# Fitting a minibinder to an oxidoreductase surface

The surface we're looking at today spans a set of strands, the edge of a helix and two loops, with hydrophobic side chains bordered by charged ones. It belongs to a pyruvate/ketoisovalerate oxidoreductase catalytic domain-containing protein from Bacillota, and it was covered by a helical minibinder of 65 residues.

Here is the target: MLEMRIHGRGGQGVVTLAELLAKTALKAGQEAQTLPFFGVERRGAAVKAAVRFDSRPIKVRSLSYQPDILVLMHENLLSIGLDDGYAPDAFIVANGENPLPVSQKHWLVDAVGIAVRNDLVYGGEPFINVPMLGALSRILDLPFSLVEETIQEQWSGPKAVPNIAAAKEAYEAVRQIEGGGSHA

And here is the starting binder: SETDEEIQDYLEYFLEALDKIREAYESGKLTEEDVREVLQIYIDWIFKQLGPENAREALRRAAER

Predicted structure:
Amino acid sequence: MLEMRIHGRGGQGVVTLAELLAKTALKAGQEAQTLPFFGVERRGAAVKAAVRFDSRPIKVRSLSYQPDILVLMHENLLSIGLDDGYAPDAFIVANGENPLPVSQKHWLVDAVGIAVRNDLVYGGEPFINVPMLGALSRILDLPFSLVEETIQEQWSGPKAVPNIAAAKEAYEAVRQIEGGGSHA
Amino acid sequence: SETDEEIQDYLEYFLEALDKIREAYESGKLTEEDVREVLQIYIDWIFKQLGPENAREALRRAAER
């Protein structure tokens, strides 16, 4: 079983990303599960989501607090994300362009820039869930055609076009950064 | 039954979340609006996982506690 934990702001966005990623994995023939949970930050609730992947059915009672993949929807969540715990060989996936000051291997994608370029801005806020879906699907080796199907089911007709473009840009742009090793 | 066991698994997860939400509210770390937002996320999740009939049963059991 592979477990991912997603840290973000505004809990609906995090849970939505988790659900879209789980749908994409299900289309690829995997078993997938989402689990919401929260932490308390200085100014309110930090809603999180776990996503689990397996070849076999997944039971709810087996929640692990040591994910294999830590996802940061904003780079300022790094310290909170690390404090919540992770598996010894976990890697990080972050929305951002700059290498993180961490010993773990990590992946980067500029989800904000991609959202803005593809006109995914609502109420002045970039919608980064779709770029992050694209990046995470690449990292999990999920075929982009299944990402496209997931998006087409979520957004009808013309609304799917900019979302598919944003997901594809992120799928192709996400890049791995080797960590600083244990000497960090 | 397997259905009853599944309802109970989601119920137990939800009840643990309720305890944490209550603690955070009582300590002043969450507003009433924060509590409503977080609860809605868990409720929506239960409905998506179990479907409407089983979700209502899970929430009915939660209300008894």

All structures and outcomes here were computed, so they reflect predictions rather than measured affinities. Each design was made from, and compared with, the best one so far, which I'll call the parent sequence. Changes were always made in the binder.

## 1. Positions 21, 34 and 48

For this binder, valine in place of Ile21, with tyrosine in place of both Asp34 and Lys48, was predicted to hinder binding severely. Ile21 had rested against the target's Phe38, Asp34 had grazed its Gly44 and Ala45, and Lys48 had formed a salt bridge with its Glu19. Lost packing or charge pairing may have mattered, but no reliable pose emerged to tell us.

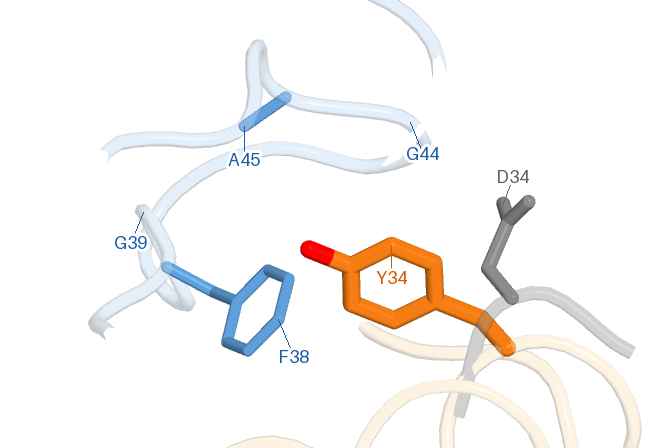
Tyrosine (orange) in place of Asp34 (gray), with the target's Phe38, Gly39, Gly44 and Ala45 in blue. The close-ups each come from a single predicted structure, whose polar contacts are dashed; a bond that most other predictions lack is treated as absent in the text.

## 2. Position 12

Next we looked at tryptophan in place of Glu12, and the predicted call was reduced binding. From the first helix, the glutamate had paired with the target's Arg61. The design could not be placed confidently, but a neutral ring cannot supply that salt bridge, which may explain the loss.

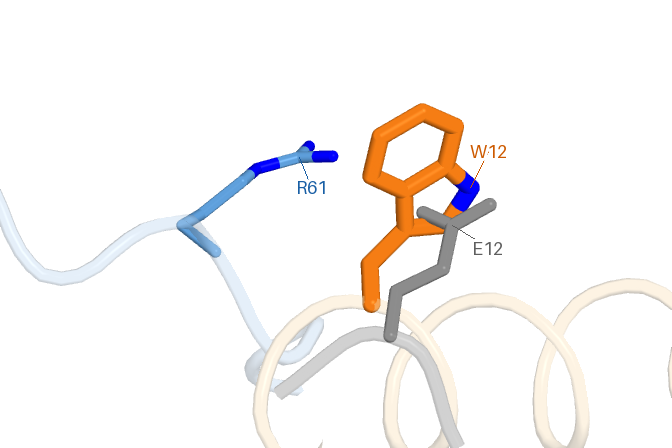
Tryptophan in place of Glu12, with the target's Arg61.

## 3. Positions 17, 34 and 48

Let's talk about proline in place of Ala17, glutamate in place of Asp34 and glutamine in place of Lys48. Together they badly hurt predicted binding and left the pose uncertain. Proline might have distorted the first helix beside the target's Phe38, while glutamine lacked the charge to pair with its Glu19. No single change could be blamed.

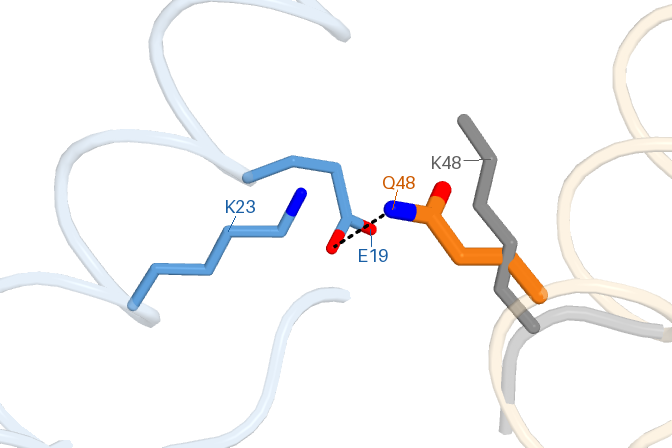
Glutamine in place of Lys48, with the target's Glu19 and Lys23.

## 4. Position 13

One change was made: tryptophan in place of Tyr13. The outcome was a steep decline in predicted binding. This first-helix tyrosine had nestled among the target's Leu35, Pro36, Val60 and Leu63, hydrogen-bonding to the Pro36 backbone. Tryptophan, larger and without the hydroxyl, probably fitted poorly, though there was no dependable structure to check.

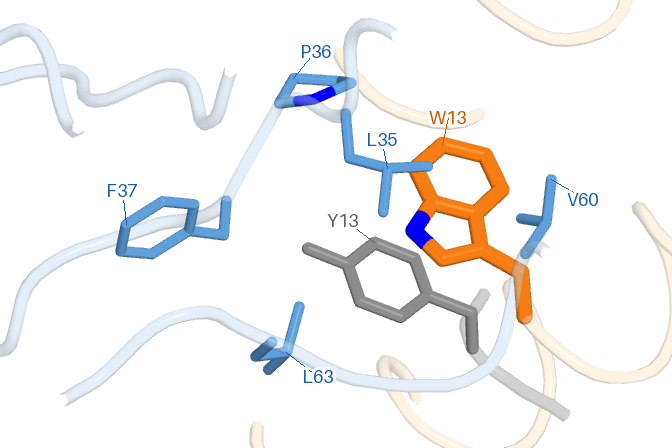
Tryptophan in place of Tyr13, with the target's Leu35, Pro36, Val60 and Leu63.

## 5. Position 17

Tyrosine in place of Ala17 hindered modelled binding. The alanine had only brushed the target's Phe38, but a light contact need not mean spare room. With the new pose unresolved, I can only infer that the ring crowded the interface.

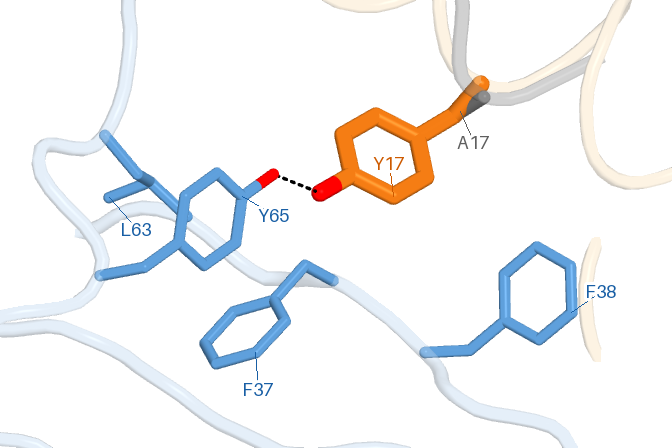
Tyrosine in place of Ala17, with the target's Phe37, Phe38, Leu63 and Tyr65.

## 6. Position 42

For glutamine in place of Tyr42, the predicted call was greatly reduced binding. From the second helix, the tyrosine had lain across the target's Pro36, Phe37 and Phe38. A flexible, polar amide presumably could not cover that hydrophobic patch as a ring did, and no convincing complex emerged.

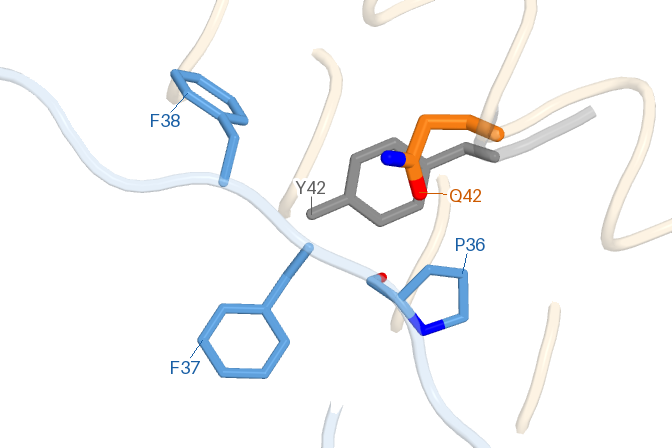
Glutamine in place of Tyr42, with the target's Pro36, Phe37 and Phe38.

## 7. Positions 12, 21 and 45

Let's turn to aspartate in place of Glu12, valine in place of Ile21 and phenylalanine in place of Trp45. The combination hurt predicted binding. Trp45 had covered the target's Thr34, Leu35 and Pro36, giving the Thr34 backbone a hydrogen bond that a phenyl ring cannot donate. All three side chains became smaller and perhaps fell short of their partners, although their new contacts remained unknown.

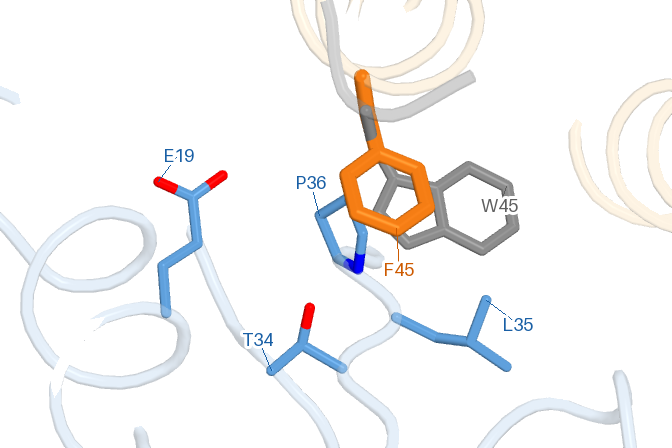
Phenylalanine in place of Trp45, with the target's Glu19, Thr34, Leu35 and Pro36.

## 8. Positions 42, 48 and 49

The second helix received histidine in place of Tyr42, leucine in place of Lys48 and methionine in place of Gln49. The outcome was a large decline in computed binding, with no trustworthy pose. Gln49 had scarcely reached the target's Thr34, so I would sooner suspect the smaller, more polar ring at 42 or the lost charge opposite the target's Glu19.

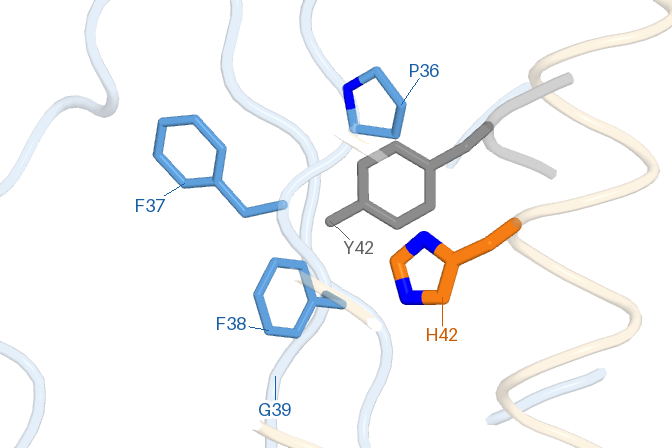
Histidine in place of Tyr42, with the target's Pro36, Phe37, Phe38 and Gly39.

## 9. Positions 13, 29 and 30

In this design, phenylalanine in place of Tyr13, glutamate in place of Lys29 and arginine in place of Leu30 strongly hindered predicted binding. In the binder's loop, Lys29 had leaned on the target's Val40, and Leu30 on its Gly44 and Ala45. Rearranging charges there could have been costly, as could removing the hydroxyl at 13, but the model was too uncertain to say.

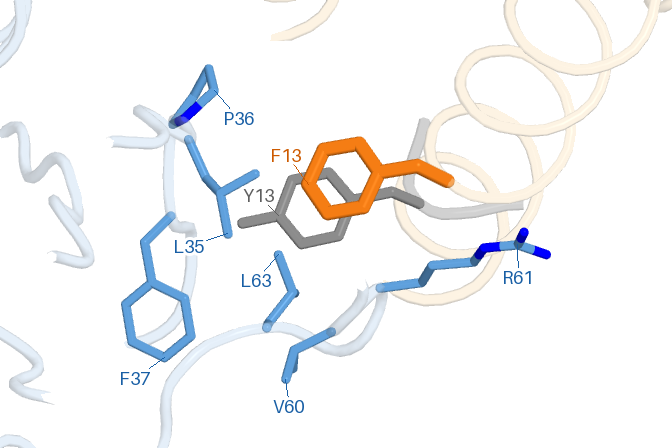
Phenylalanine in place of Tyr13, with the target's Leu35, Pro36, Val60 and Leu63.

## 10. Position 21

Then came arginine in place of Ile21, and the prediction was much weaker binding. Isoleucine had offered the target's Phe38 a compact hydrocarbon surface. A long, charged side chain was probably hard to bury there, and the binder found no well-defined placement.

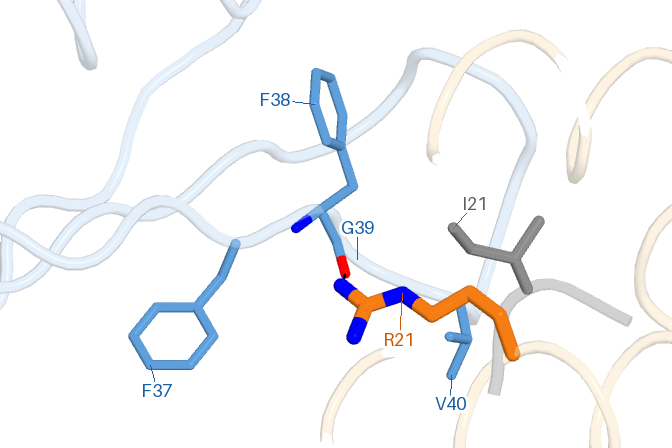
Arginine in place of Ile21, with the target's Phe37, Phe38, Gly39 and Val40.

## 11. Position 17

Let's consider valine in place of Ala17. It hurt predicted binding, leaving no pose to rely on. Valine branches close to the backbone and suits helices less well than alanine. Taken with the tyrosine and proline designs, this suggested that the spot beside the target's Phe38 preferred a small, helix-friendly residue.

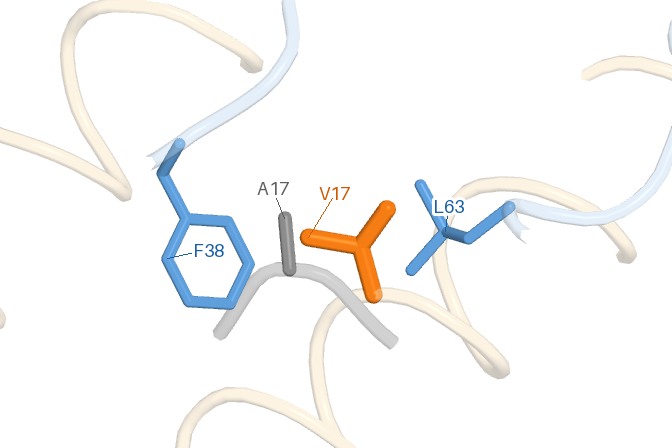
Valine in place of Ala17, with the target's Phe38 and Leu63.

## 12. Position 9

The first helix received serine in place of Asp9, and the outcome was an improvement in predicted binding. Aspartate had only skimmed the target's Val60 and Arg61, whereas serine hydrogen-bonded to Arg61. The binder's Tyr10 and Tyr13 traded their Val60 contacts for that arginine, with Tyr10 adding a hydrogen bond, while its Tyr42 lost contact with the target's Phe37. A well-placed neutral group apparently served better than a loosely placed opposite charge. This design became the parent sequence.

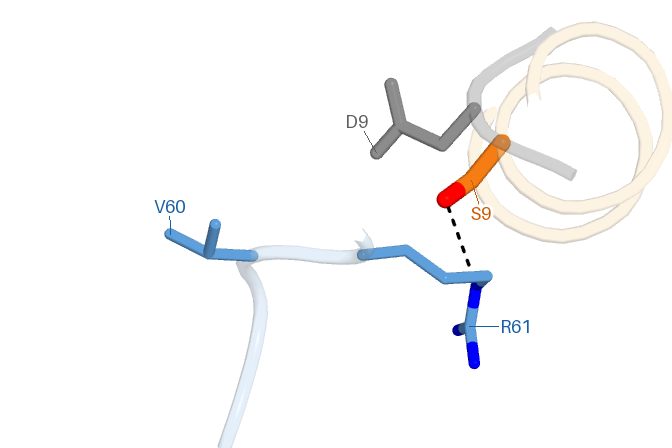
Serine in place of Asp9, with the target's Val60 and Arg61.

## 13. Positions 9, 29 and 44

For this binder, tryptophan in place of Ser9, asparagine in place of Lys29 and leucine in place of Asp44 greatly hindered modelled binding. Trp9 spread over the target's Gln33, Leu35 and Arg61, and Asn29 made a backbone hydrogen bond with its Gly44, though the binder's Tyr10 let go of Arg61. Leu44 hardly reached the target's Gln12, and the aspartate before it had no steady partner. These contacts did not explain so large a loss. The serine design remained the parent sequence.

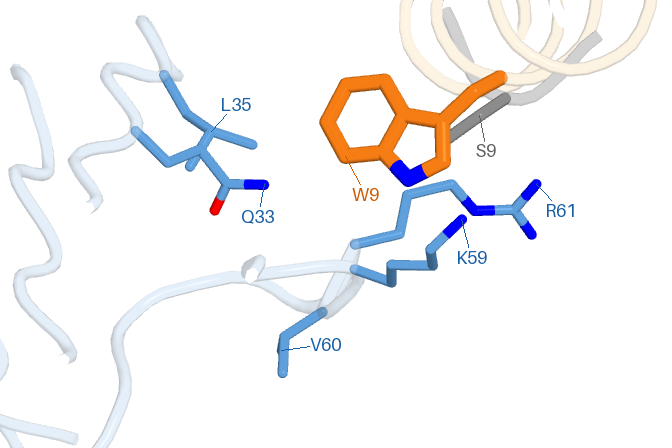
Tryptophan in place of Ser9, with the target's Gln33, Leu35, Lys59 and Arg61.

## 14. Positions 10, 34 and 49

We next looked at alanine in place of Tyr10, glutamate in place of Asp34 and methionine in place of Gln49. The predicted call was sharply reduced binding. Alanine gave up the hydrogen bond and most of the packing with the target's Arg61, Glu34 sat more loosely against its Gly44, and Met49 made only glancing contact. The binder's Trp45 also lost packing against the target's Thr34, so several losses may have added up.

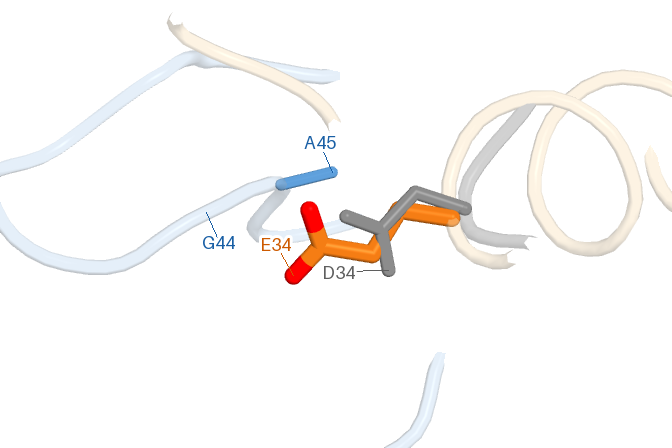
Glutamate in place of Asp34, with the target's Gly44 and Ala45.

## 15. Position 41

Let's talk about leucine in place of Ile41. It hurt predicted binding severely. From the second helix, isoleucine had fitted against the target's Gly11 and Val47. Leucine met its Phe38 instead, the pose shifted, and the binder's Lys20 and Ile21 came off that ring. Since the two side chains are isomers, branching shape seemed to matter beyond hydrophobicity alone.

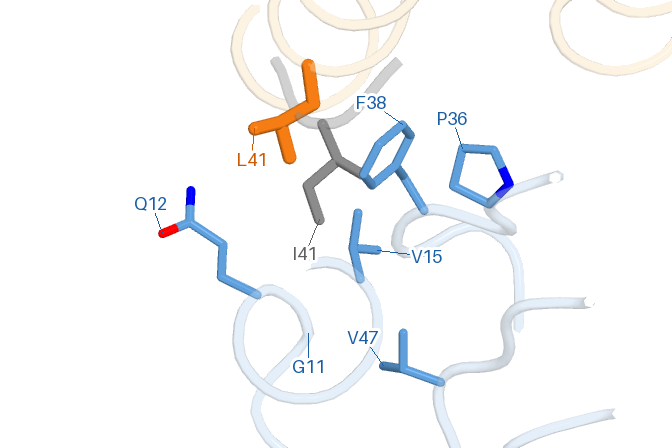
Leucine in place of Ile41, with the target's Gly11, Phe38 and Val47.

## 16. Position 10

A single change was made: tryptophan in place of Tyr10. The outcome was a large drop in computed binding. In the parent sequence, the tyrosine had both packed against and hydrogen-bonded to the target's Arg61. The bulkier ring may have disturbed that arrangement, but its position could not be established.

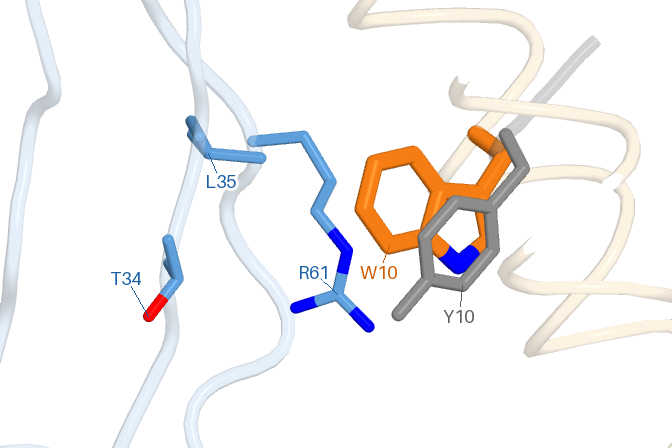
Tryptophan in place of Tyr10, with the target's Thr34, Leu35 and Arg61.

## 17. Positions 9, 29 and 30

Here, tryptophan in place of Ser9, asparagine in place of Lys29 and phenylalanine in place of Leu30 helped predicted binding. Trp9 lay against the target's Leu35 and Arg61, while the binder's Tyr10 again released that arginine. Asn29 hydrogen-bonded to the target's backbone at Val40 and Gly44 and contacted its Arg42 and Arg43. Phe30 reached the target's Phe38, and the first helix gained packing against its Val40.

Design 13 shared two of these changes, so the difference lay in adding Phe30, keeping Asp44, or both. All three changes were carried into the new parent sequence.

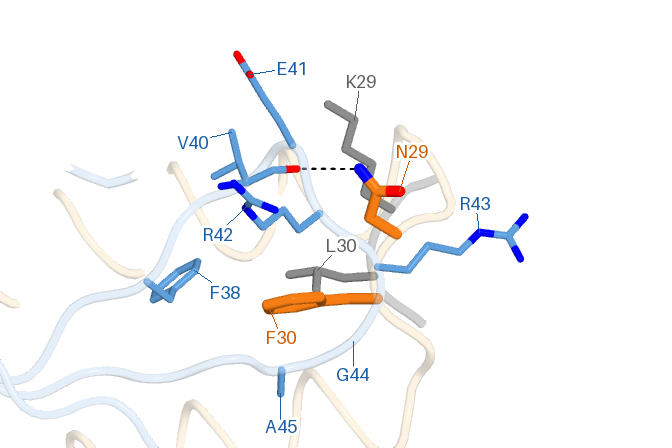
Asparagine in place of Lys29 and phenylalanine in place of Leu30, with the target's Phe38, Val40, Arg42, Arg43 and Gly44.

## 18. Positions 24, 38 and 58

We looked at glycine in place of Ala24, isoleucine in place of Val38 and leucine in place of Ala58. The predicted call was enhanced binding. Ile38 kept valine's partners, the target's Phe38, Ala45 and Val47, perhaps filling the space more fully. Gly24 retained little contact with the target's Val40, and position 58, in the third helix, had no steady target contact before or after.

Elsewhere, the binder's Trp9 gained a hydrogen bond to the target's Lys59 backbone and Glu12 regained its salt bridge, while Phe30 and Lys48 lost some packing. No change could be credited alone, and all three were kept.

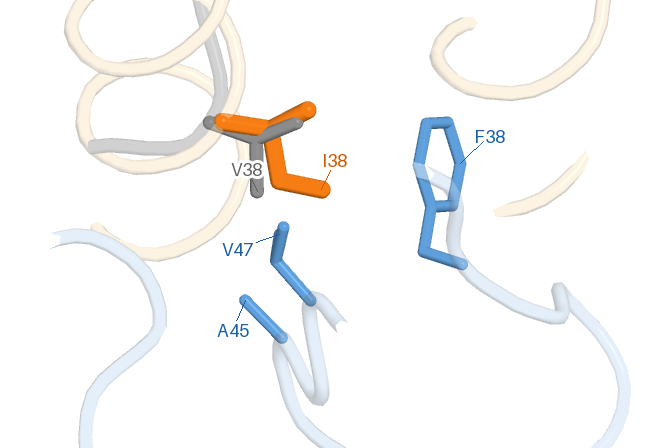
Isoleucine in place of Val38, with the target's Phe38, Ala45 and Val47.

## What this target wants from a binder

Design 18 was the best overall, with predicted binding far better than at the start. It carried Trp9, Gly24, Asn29, Phe30, Ile38 and Leu58.

Here is its sequence: SETDEEIQWYLEYFLEALDKIREGYESGNFTEEDVREILQIYIDWIFKQLGPENARELLRRAAER

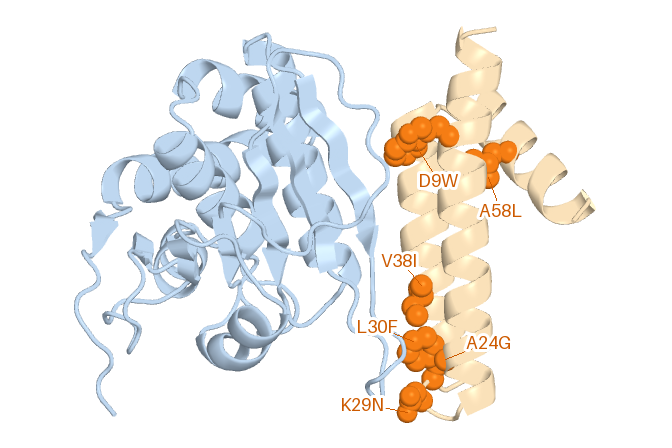
The final complex, with the target pale blue, the binder pale orange and side chains that differ from the start as orange spheres.

The predictions favored hydrophobic packing around the target's Phe38: a small Ala17, aliphatic Ile21 and Ile38, and aromatic Phe30 and Tyr42, with Ile41 seated against the target's Gly11 and Val47. Along the target's strand from Gln33 to Pro36, they favored rings that could both pack and hydrogen-bond, namely the binder's Trp9, Tyr13, Tyr42 and Trp45. In the best model, Asn29 held the target's loop backbone, and Glu12 and Lys48 paired with its Arg61 and Glu19, respectively. Several of these positions changed only in combination, so their individual worth stayed uncertain.

The predictions argued against bulk at binder position 17, arginine at 21, leucine at 41, losing the tyrosine at 42, and tryptophan at 10, 12 or 13.